# Nanobody variants against an Aspergillus heterokaryon incompatibility protein

The target is a heterokaryon incompatibility protein from Aspergillus subgen. Circumdati, or possibly one domain of it.

Target sequence: MDLPRYRYEPLSEPSDIRVIELGTNKERIEAYISHVSISNSSFQALSYTWGNQEQANEAIILDEHGSSIGSIPLTKNLSDALGNLRDARELKSKVLWIDQICINQLDEKEKSHQAAMMKDIYSCAKQVITYLGPVVVPKEKR

Starting nanobody: QVQLQESGGGLVQPGGSLRLSCAASGTDFRIFYMGWYRQAPGKERELVASIFLLGSTNYAESVEGRFTISRDNVKNTLYLQMNSLKPEDTAMYYCRDNNGKSWGQGTQVTVSS

Modelled complex:
């Protein structure tokens, strides 16, 4: 499918962040993006290891009707983490903040502001999910 | 641009139930994150419950287990089922599109014996 890169809409308030809601499609990483205030929202922040920086996949961003409206490239570690989180039964909420996805990396002003907020974002999160933590159960090598 | 209209409020006895509805309409619909808020006399407006497009929810501690937020994405309608109502639940209840920051006009809920 010839899907363009996702075009971010500007954040409207200084305390606003983006979060994603992971979809349930097991064949690809799908997500919905919402703008929320860090102080009155329920979201989880994802912490993941740097790992190999190679681009391995992409997240498909959907509109409210389920139509694909853009893509965001993912590193291999992040793609693996999101696939595992999508499938994790112990997570009741799949609403996540992830710097790679939730910050418009092409907007230098937003990047600087969001970077200055990161301590607050992690502090306001309902929990911080570590990719290699309890949510991700290592599989036996095959 | 989004218009929100609440309904379903009223007078109910302690222990009773009410179901609030919020109909959303407008030309530019991006209602991924919606919520119910309430404001009692002399108090600040507070979040009661919120819900994301695929149904992830959050509740205020004071209502958890008693209230249930839900949404119908085909009708663009938000609901709040309120069970085991208490006098302290008395307030004006507001629907909000949290993304677009739009508010409804509110519906009064009064819990009195």
């Amino acid at each position: 499918m010839d899907l363009p890169r996702y075009r971010y809409e500007p954040l409207s308030e200084p305390s606003d962040i983006r979060v994603i809601e992971l979809g349930t499609n097991k064949e690809r990483i799908e997500a919905y993006i919402s703008h929320v205030s860090i102080s009155n929202s329920s979201f989880q922040a994802l912490s993941y290891t740097w790992g190999n920086q190679e681009q391995a996949n992409e997240a498909i961003i959907l509109d409210e009707h389920g139509s694909s409206i853009g893509s965001i490239p993912l590193t291999k570690n992040l793609s693996d983490a999101l696939g595992n989180l999508r499938d994790a039964r112990e997570l009741k909420s799949k609403v996540l903040w992830i710097d790679q996805i939730c910050i418009n990396q092409l907007d230098e002003k937003e990047k600087s502001h969001q970077a200055a907020m990161m301590k607050d974002i992690y502090s306001c999160a309902k929990q911080v999910i570590t990719y290699l933590g309890p949510v991700v159960v290592p599989k036996e090598k095959r | 641009q989004v218009q929100l209209q609440e309904s379903g409020g009223g007078l109910v006895q302690p222990g009773g139930s009410l179901r609030l509805s919020c109909a959303a309409s407008g030309t530019d619909f991006r209602i991924f994150y919606m919520g119910w808020y309430r404001q009692a006399p002399g108090k600040e407006r507070e979040l009661v419950a919120s819900i994301f497009l695929l149904g992830s929810t959050n509740y205020a501690e004071s209502v958890e287990g008693r209230f249930t937020i839900s949404r119908d994405n085909v009708k663009n309608t938000l609901y709040l089922q309120m069970n085991s109502l208490k006098p302290e639940d008395t307030a004006m209840y507001y629907c909000r599109d949290n993304n677009g920051k739009s508010w409804g006009q509110g519906t009064q809920v009064t819990v009195s014996s």

All structures and binding outcomes here are computed predictions, not experimental measurements.

1. The first variant makes F29→S and L54→T in the starting nanobody, the initial parent. F29 in CDR1 grazes target E64, while L54 in CDR2 lies against target E21 and Y32 and hydrogen-bonds to E21 through its backbone. The variant is expected to be a much weaker binder, so the parent stays. No reliable pose emerges, and neither change can be singled out.

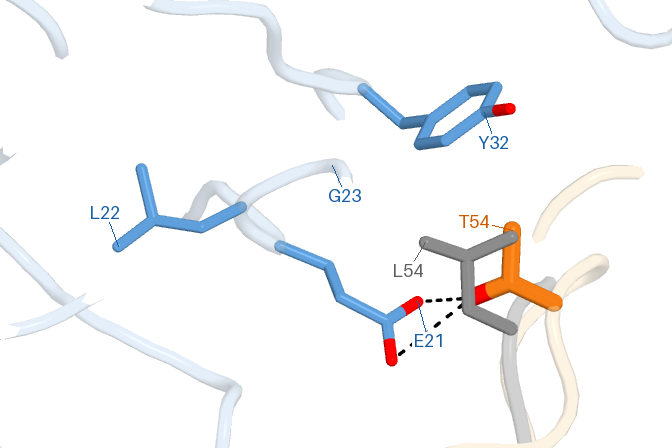
L54→T beside target E21, L22, G23 and Y32, with the old side chain gray, the new one orange and target residues blue. The close-ups each come from a single predicted structure, whose polar contacts are dashed; the text goes by what most predictions agree on, which may be fewer bonds.

2. R30→Y replaces a CDR1 arginine that forms a salt bridge with target E9, and N58→R replaces a CDR2 asparagine resting on target S42. A much weaker binder is predicted, and both changes are dropped. The nanobody cannot be placed with confidence, which leaves the cause open.

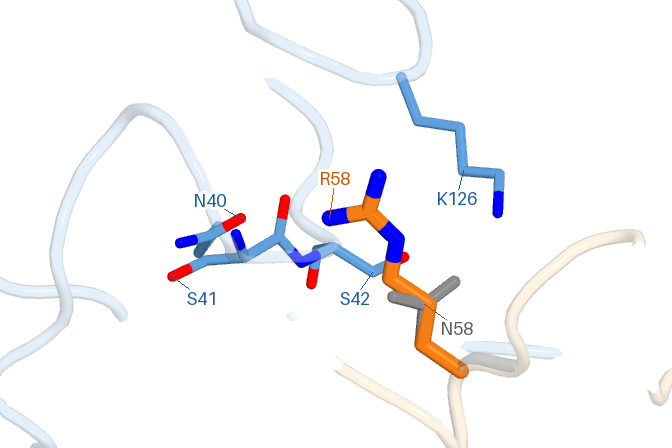
N58→R, with the variant laid onto the parent's pose, near target N40, S41, S42 and K126.

3. F32→H and F52→H alter two aromatic residues: F32 in CDR1 touches target D63 and E64, and F52 in CDR2 covers target V19, V36 and V95. This variant is expected to bind much more weakly and is discarded. Its pose is uncertain. Polar histidine may suit the valine patch poorly, though either change could be responsible.

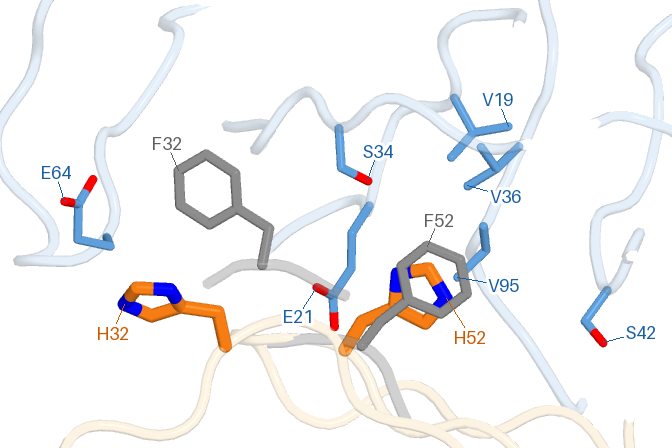
F52→H and F32→H among target V19, E21, S34, V36, S42, E64 and V95.

4. Y33→E comes with Y59→M. Y33 in CDR1 leans on target V36 and hydrogen-bonds to the backbone of target N40, whereas Y59 in CDR2 has no lasting contact. The result is expected to be a stronger binder and becomes the parent. E33 only brushes target V36 and S41, and M59 makes no stable contact, but binder F32 and N99 now reach target S34. The loops may settle better, although the two changes cannot be separated.

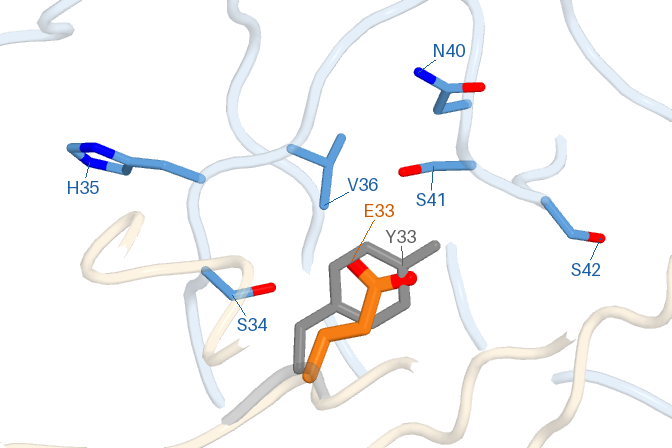
Y33→E with target S34, H35, V36, N40, S41 and S42.

5. D28→I changes a CDR1 residue with no regular target partner. The prediction is a much weaker binder, so D28 stays. I28 has no partner either. Binder R30 gains a salt bridge to target E9 and binder N99 loses its packing against target S34, but these shifts do not readily explain so large a drop.

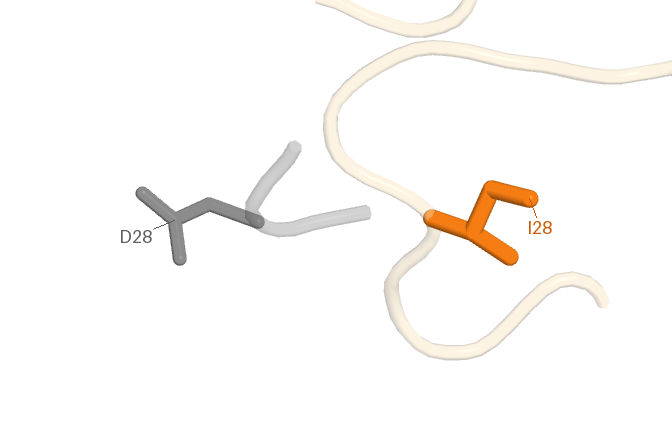
D28→I, with the parent laid onto the variant's pose and no target residue near enough to draw.

6. F32→I removes a ring that sits against target Y32, S34, D63 and E64. Expected to be a much weaker binder, the variant is set aside. I32 keeps only target Y32 and S34, and binder N99 loses its packing on S34, though binder G55 and S56 gain hydrogen bonds to target E21. Isoleucine probably cannot span this surface as the flat ring does.

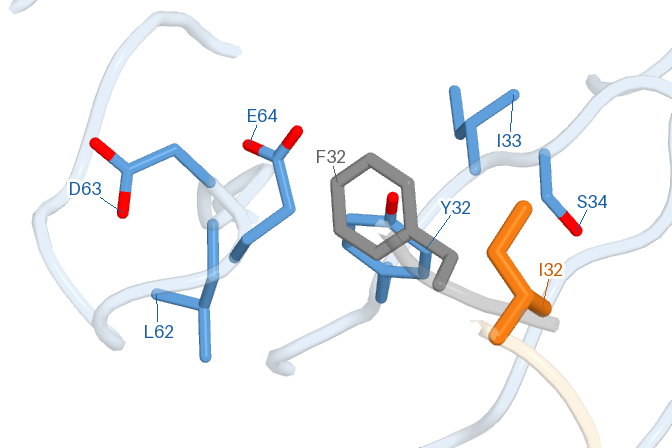
F32→I with target Y32, I33, S34, L62, D63 and E64.

7. R30→K and L54→V are made together. In the parent, R30 touches target E64, and L54 meets target E21 and Y32. A stronger binder is expected, and both changes carry forward. K30 keeps its contact and adds a salt bridge to target E9. V54 retains leucine's contacts while binder G55 and S56 gain hydrogen bonds to target E21; binder N99 loses its packing on target S34. The shorter valine may let CDR2 close around E21.

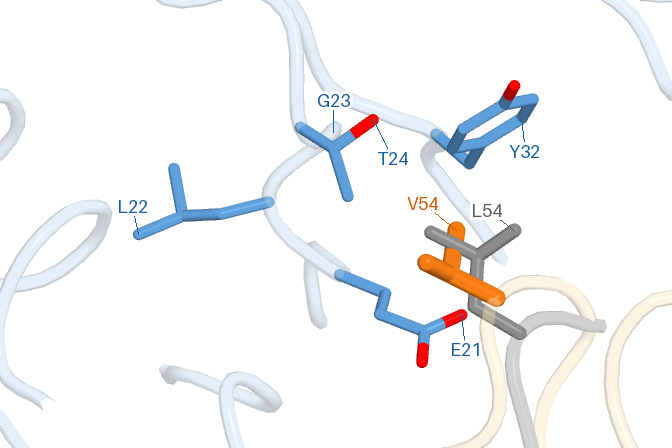
L54→V beside target E21, L22, G23, T24 and Y32.

8. V54→L alone restores leucine where valine contacts target E21 and Y32. This is expected to give a weaker binder, so valine stays. L54 makes the same contacts, but the backbones of binder G55 and S56 let go of E21. New contacts from binder E33 to target S41 and binder K101 to target E13 apparently do not compensate. Valine's advantage seems to lie in how it positions its neighbours.

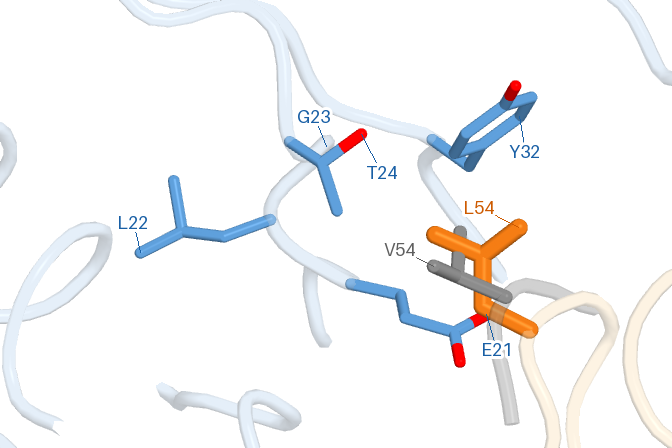
V54→L beside target E21, L22, G23, T24 and Y32.

9. F29→L shrinks a CDR1 residue that only skims target E64. The variant is predicted to be a stronger binder and takes over as parent. L29 is just as peripheral, and binder K30 loses its salt bridge to target E9, so the contacts do not explain the gain.

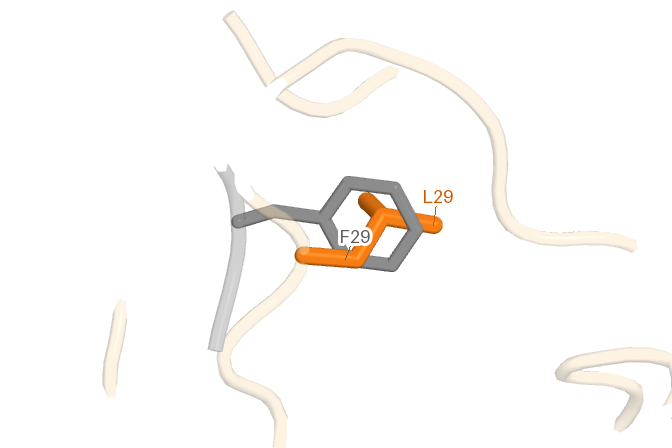
F29→L, with no target residue close enough to draw.

10. R96→T and N98→S shorten two CDR3 residues. Both lightly touch target N40, and N98 also brushes target H35. The expectation is a weaker binder, and the parent stands. Neither replacement holds a contact, suggesting that reach toward the target is useful at one or both positions.

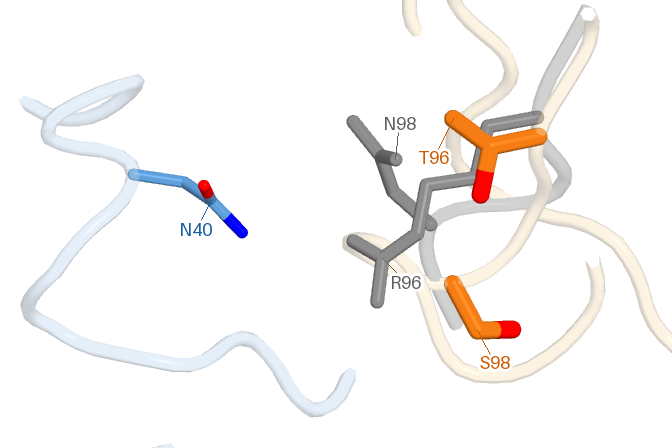
N98→S and R96→T near target N40.

11. This variant combines L29→T, F52→W and N58→W. L29 grazes target E64, F52 lies on target V19, E21, S42 and V95, and N58 hydrogen-bonds to target K126. It is expected to be a stronger binder and becomes the parent. T29 has no persistent contact. W52 still covers target V19, E21 and V95 and hydrogen-bonds to the side chain and backbone of S42, while W58 rests against S42 and K126. Binder E33 also gains hydrogen bonds to target S41 and S42. A fuller grip on this target loop is the likely benefit, though no single change can take the credit.

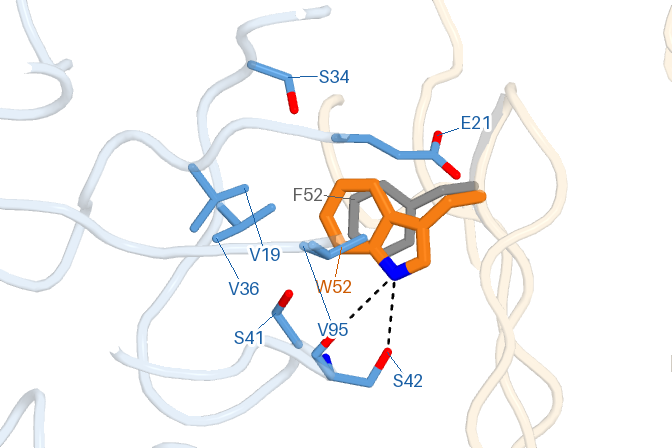
F52→W among target V19, E21, S34, V36, S41, S42 and V95.

12. F32→Y, V54→L and W58→N are tried together. F32 contacts target Y32, S34 and E64, V54 contacts target E21 and Y32, and W58 contacts target S42 and K126. A much weaker binder is expected, and none is kept. The new residues preserve these contacts and even add hydrogen bonds to target E64, S42 and K126, but binder W52 and E33 lose hydrogen bonds to S42. That loss may matter, as may leucine 54, which is unfavorable alone in variant 8.

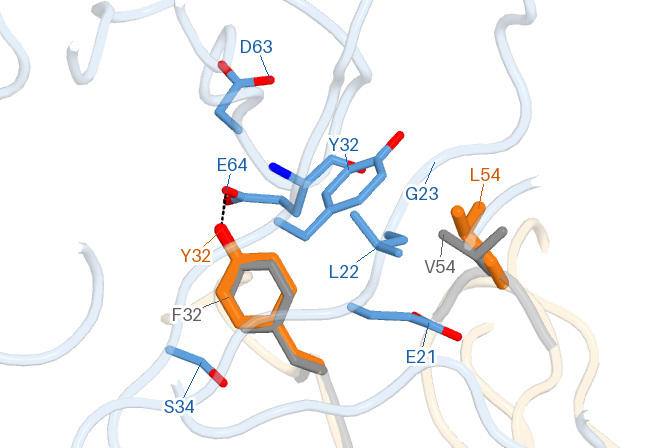
F32→Y and V54→L with target E21, L22, G23, Y32, S34, D63 and E64.

13. K30→R returns arginine to a position where lysine touches target E64. The variant is expected to be an equally strong binder, or nearly so, and K30 remains. R30 keeps the contact and adds a salt bridge to target E9, which therefore seems to contribute little.

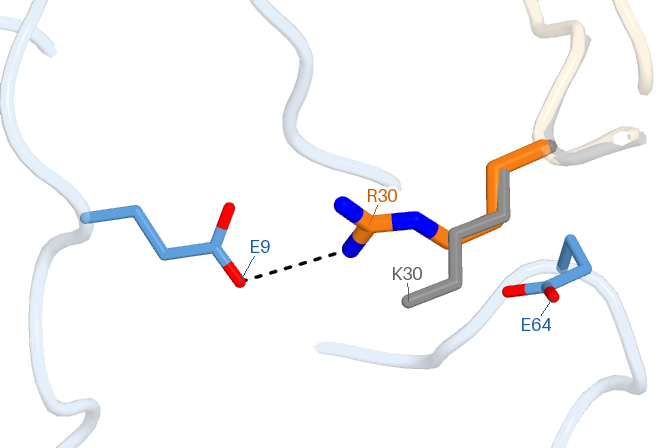
K30→R with target E9 and E64.

14. E33→T and N98→S alter two partners of one target loop: E33 hydrogen-bonds to target S41 and S42, and N98 to the backbone of target N40. Predicted to be a much weaker binder, this variant is dropped. It has no dependable pose. The shorter side chains may fall short of the loop, but their separate effects are unknown.

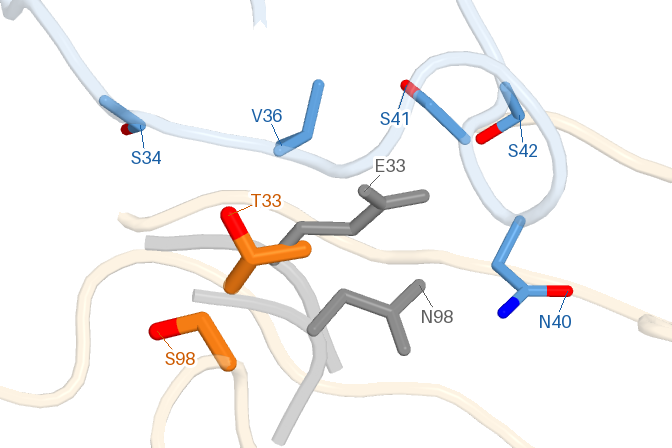
E33→T and N98→S with target S34, V36, N40, S41 and S42.

15. K30→P, W58→N and N99→E span all three CDRs. K30 touches target E64, W58 lies against target S42 and K126, and N99 hydrogen-bonds to target S34 and the H35 backbone. The combination is expected to be a much weaker binder, leaving the parent in place. P30 and N58 keep their positions' partners, but E99 disengages, and binder E33 trades its bonds to target S41 and the S42 backbone for one to N40. The lost hydrogen bonds are a plausible cause, though proline may also strain CDR1.

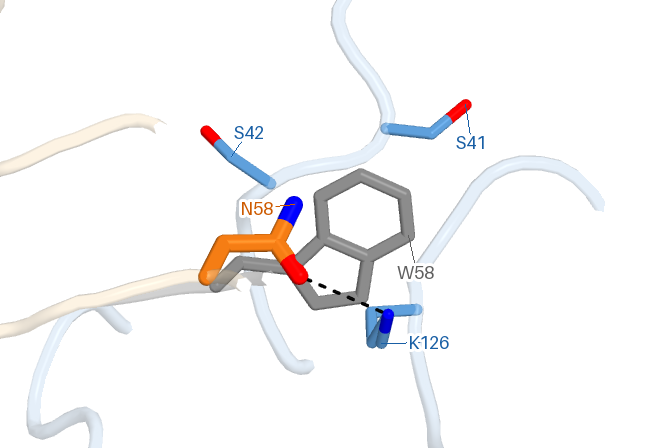
W58→N with target S41, S42 and K126.

16. F32→W enlarges the ring against target Y32, S34 and E64, and V54→T adds a hydroxyl where valine meets target E21 and Y32. The prediction is a much weaker binder, and the parent is retained. Both positions keep their partners, but T54 bonds to E21 through its side chain instead of its backbone. Binder W52 and L53 lose contacts with E21, and L53 also leaves target Y32. A disturbed CDR2 fit probably outweighs a new salt bridge from binder K30 to target E64.

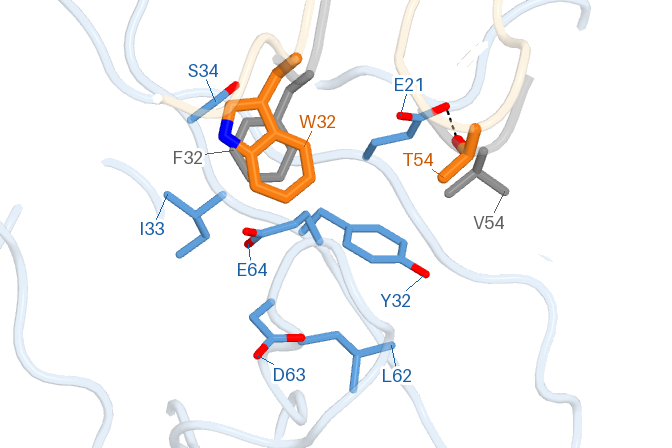
F32→W and V54→T with target E21, Y32, I33, S34, L62, D63 and E64.

The best design overall is variant 11, expected to be a much stronger binder than the starting nanobody, with a confidently modelled interface. It carries F29→T, R30→K, Y33→E, F52→W, L54→V, N58→W and Y59→M.

Final sequence: QVQLQESGGGLVQPGGSLRLSCAASGTDTKIFEMGWYRQAPGKERELVASIWLVGSTWMAESVEGRFTISRDNVKNTLYLQMNSLKPEDTAMYYCRDNNGKSWGQGTQVTVSS

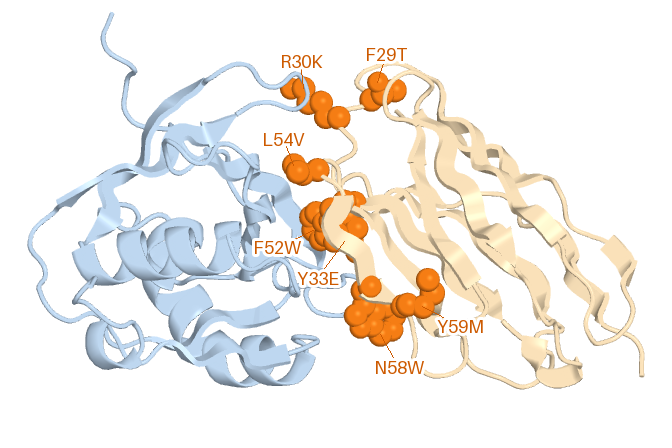
The final complex, with the target pale blue, the binder pale orange and side chains that differ from the start as orange spheres.

Against this target, the predictions favor a CDR2 whose backbone at positions 53 to 56 hydrogen-bonds to E21 on a target strand, with compact, nonpolar valine at 54. They favor large aromatics nearby: tryptophan at 52 over target V19 and V95, and at 58 against target S42 and K126, although these are only tested alongside other changes. At binder position 32 they prefer phenylalanine, spanning target Y32, S34 and E64.

The target's N40 to S42 loop appears to need polar side chains long enough to reach it, such as binder E33, R96 and N98, while binder N99 supplies hydrogen bonds to target S34 and H35. Binder position 30 accepts lysine or arginine. The predictions disfavor isoleucine at 28 or 32 and leucine at 54. With less certainty about the individual changes, they also disfavor threonine at 54, shorter polar residues facing the N40 loop, and new contacts gained at the cost of those around target E21 and S42.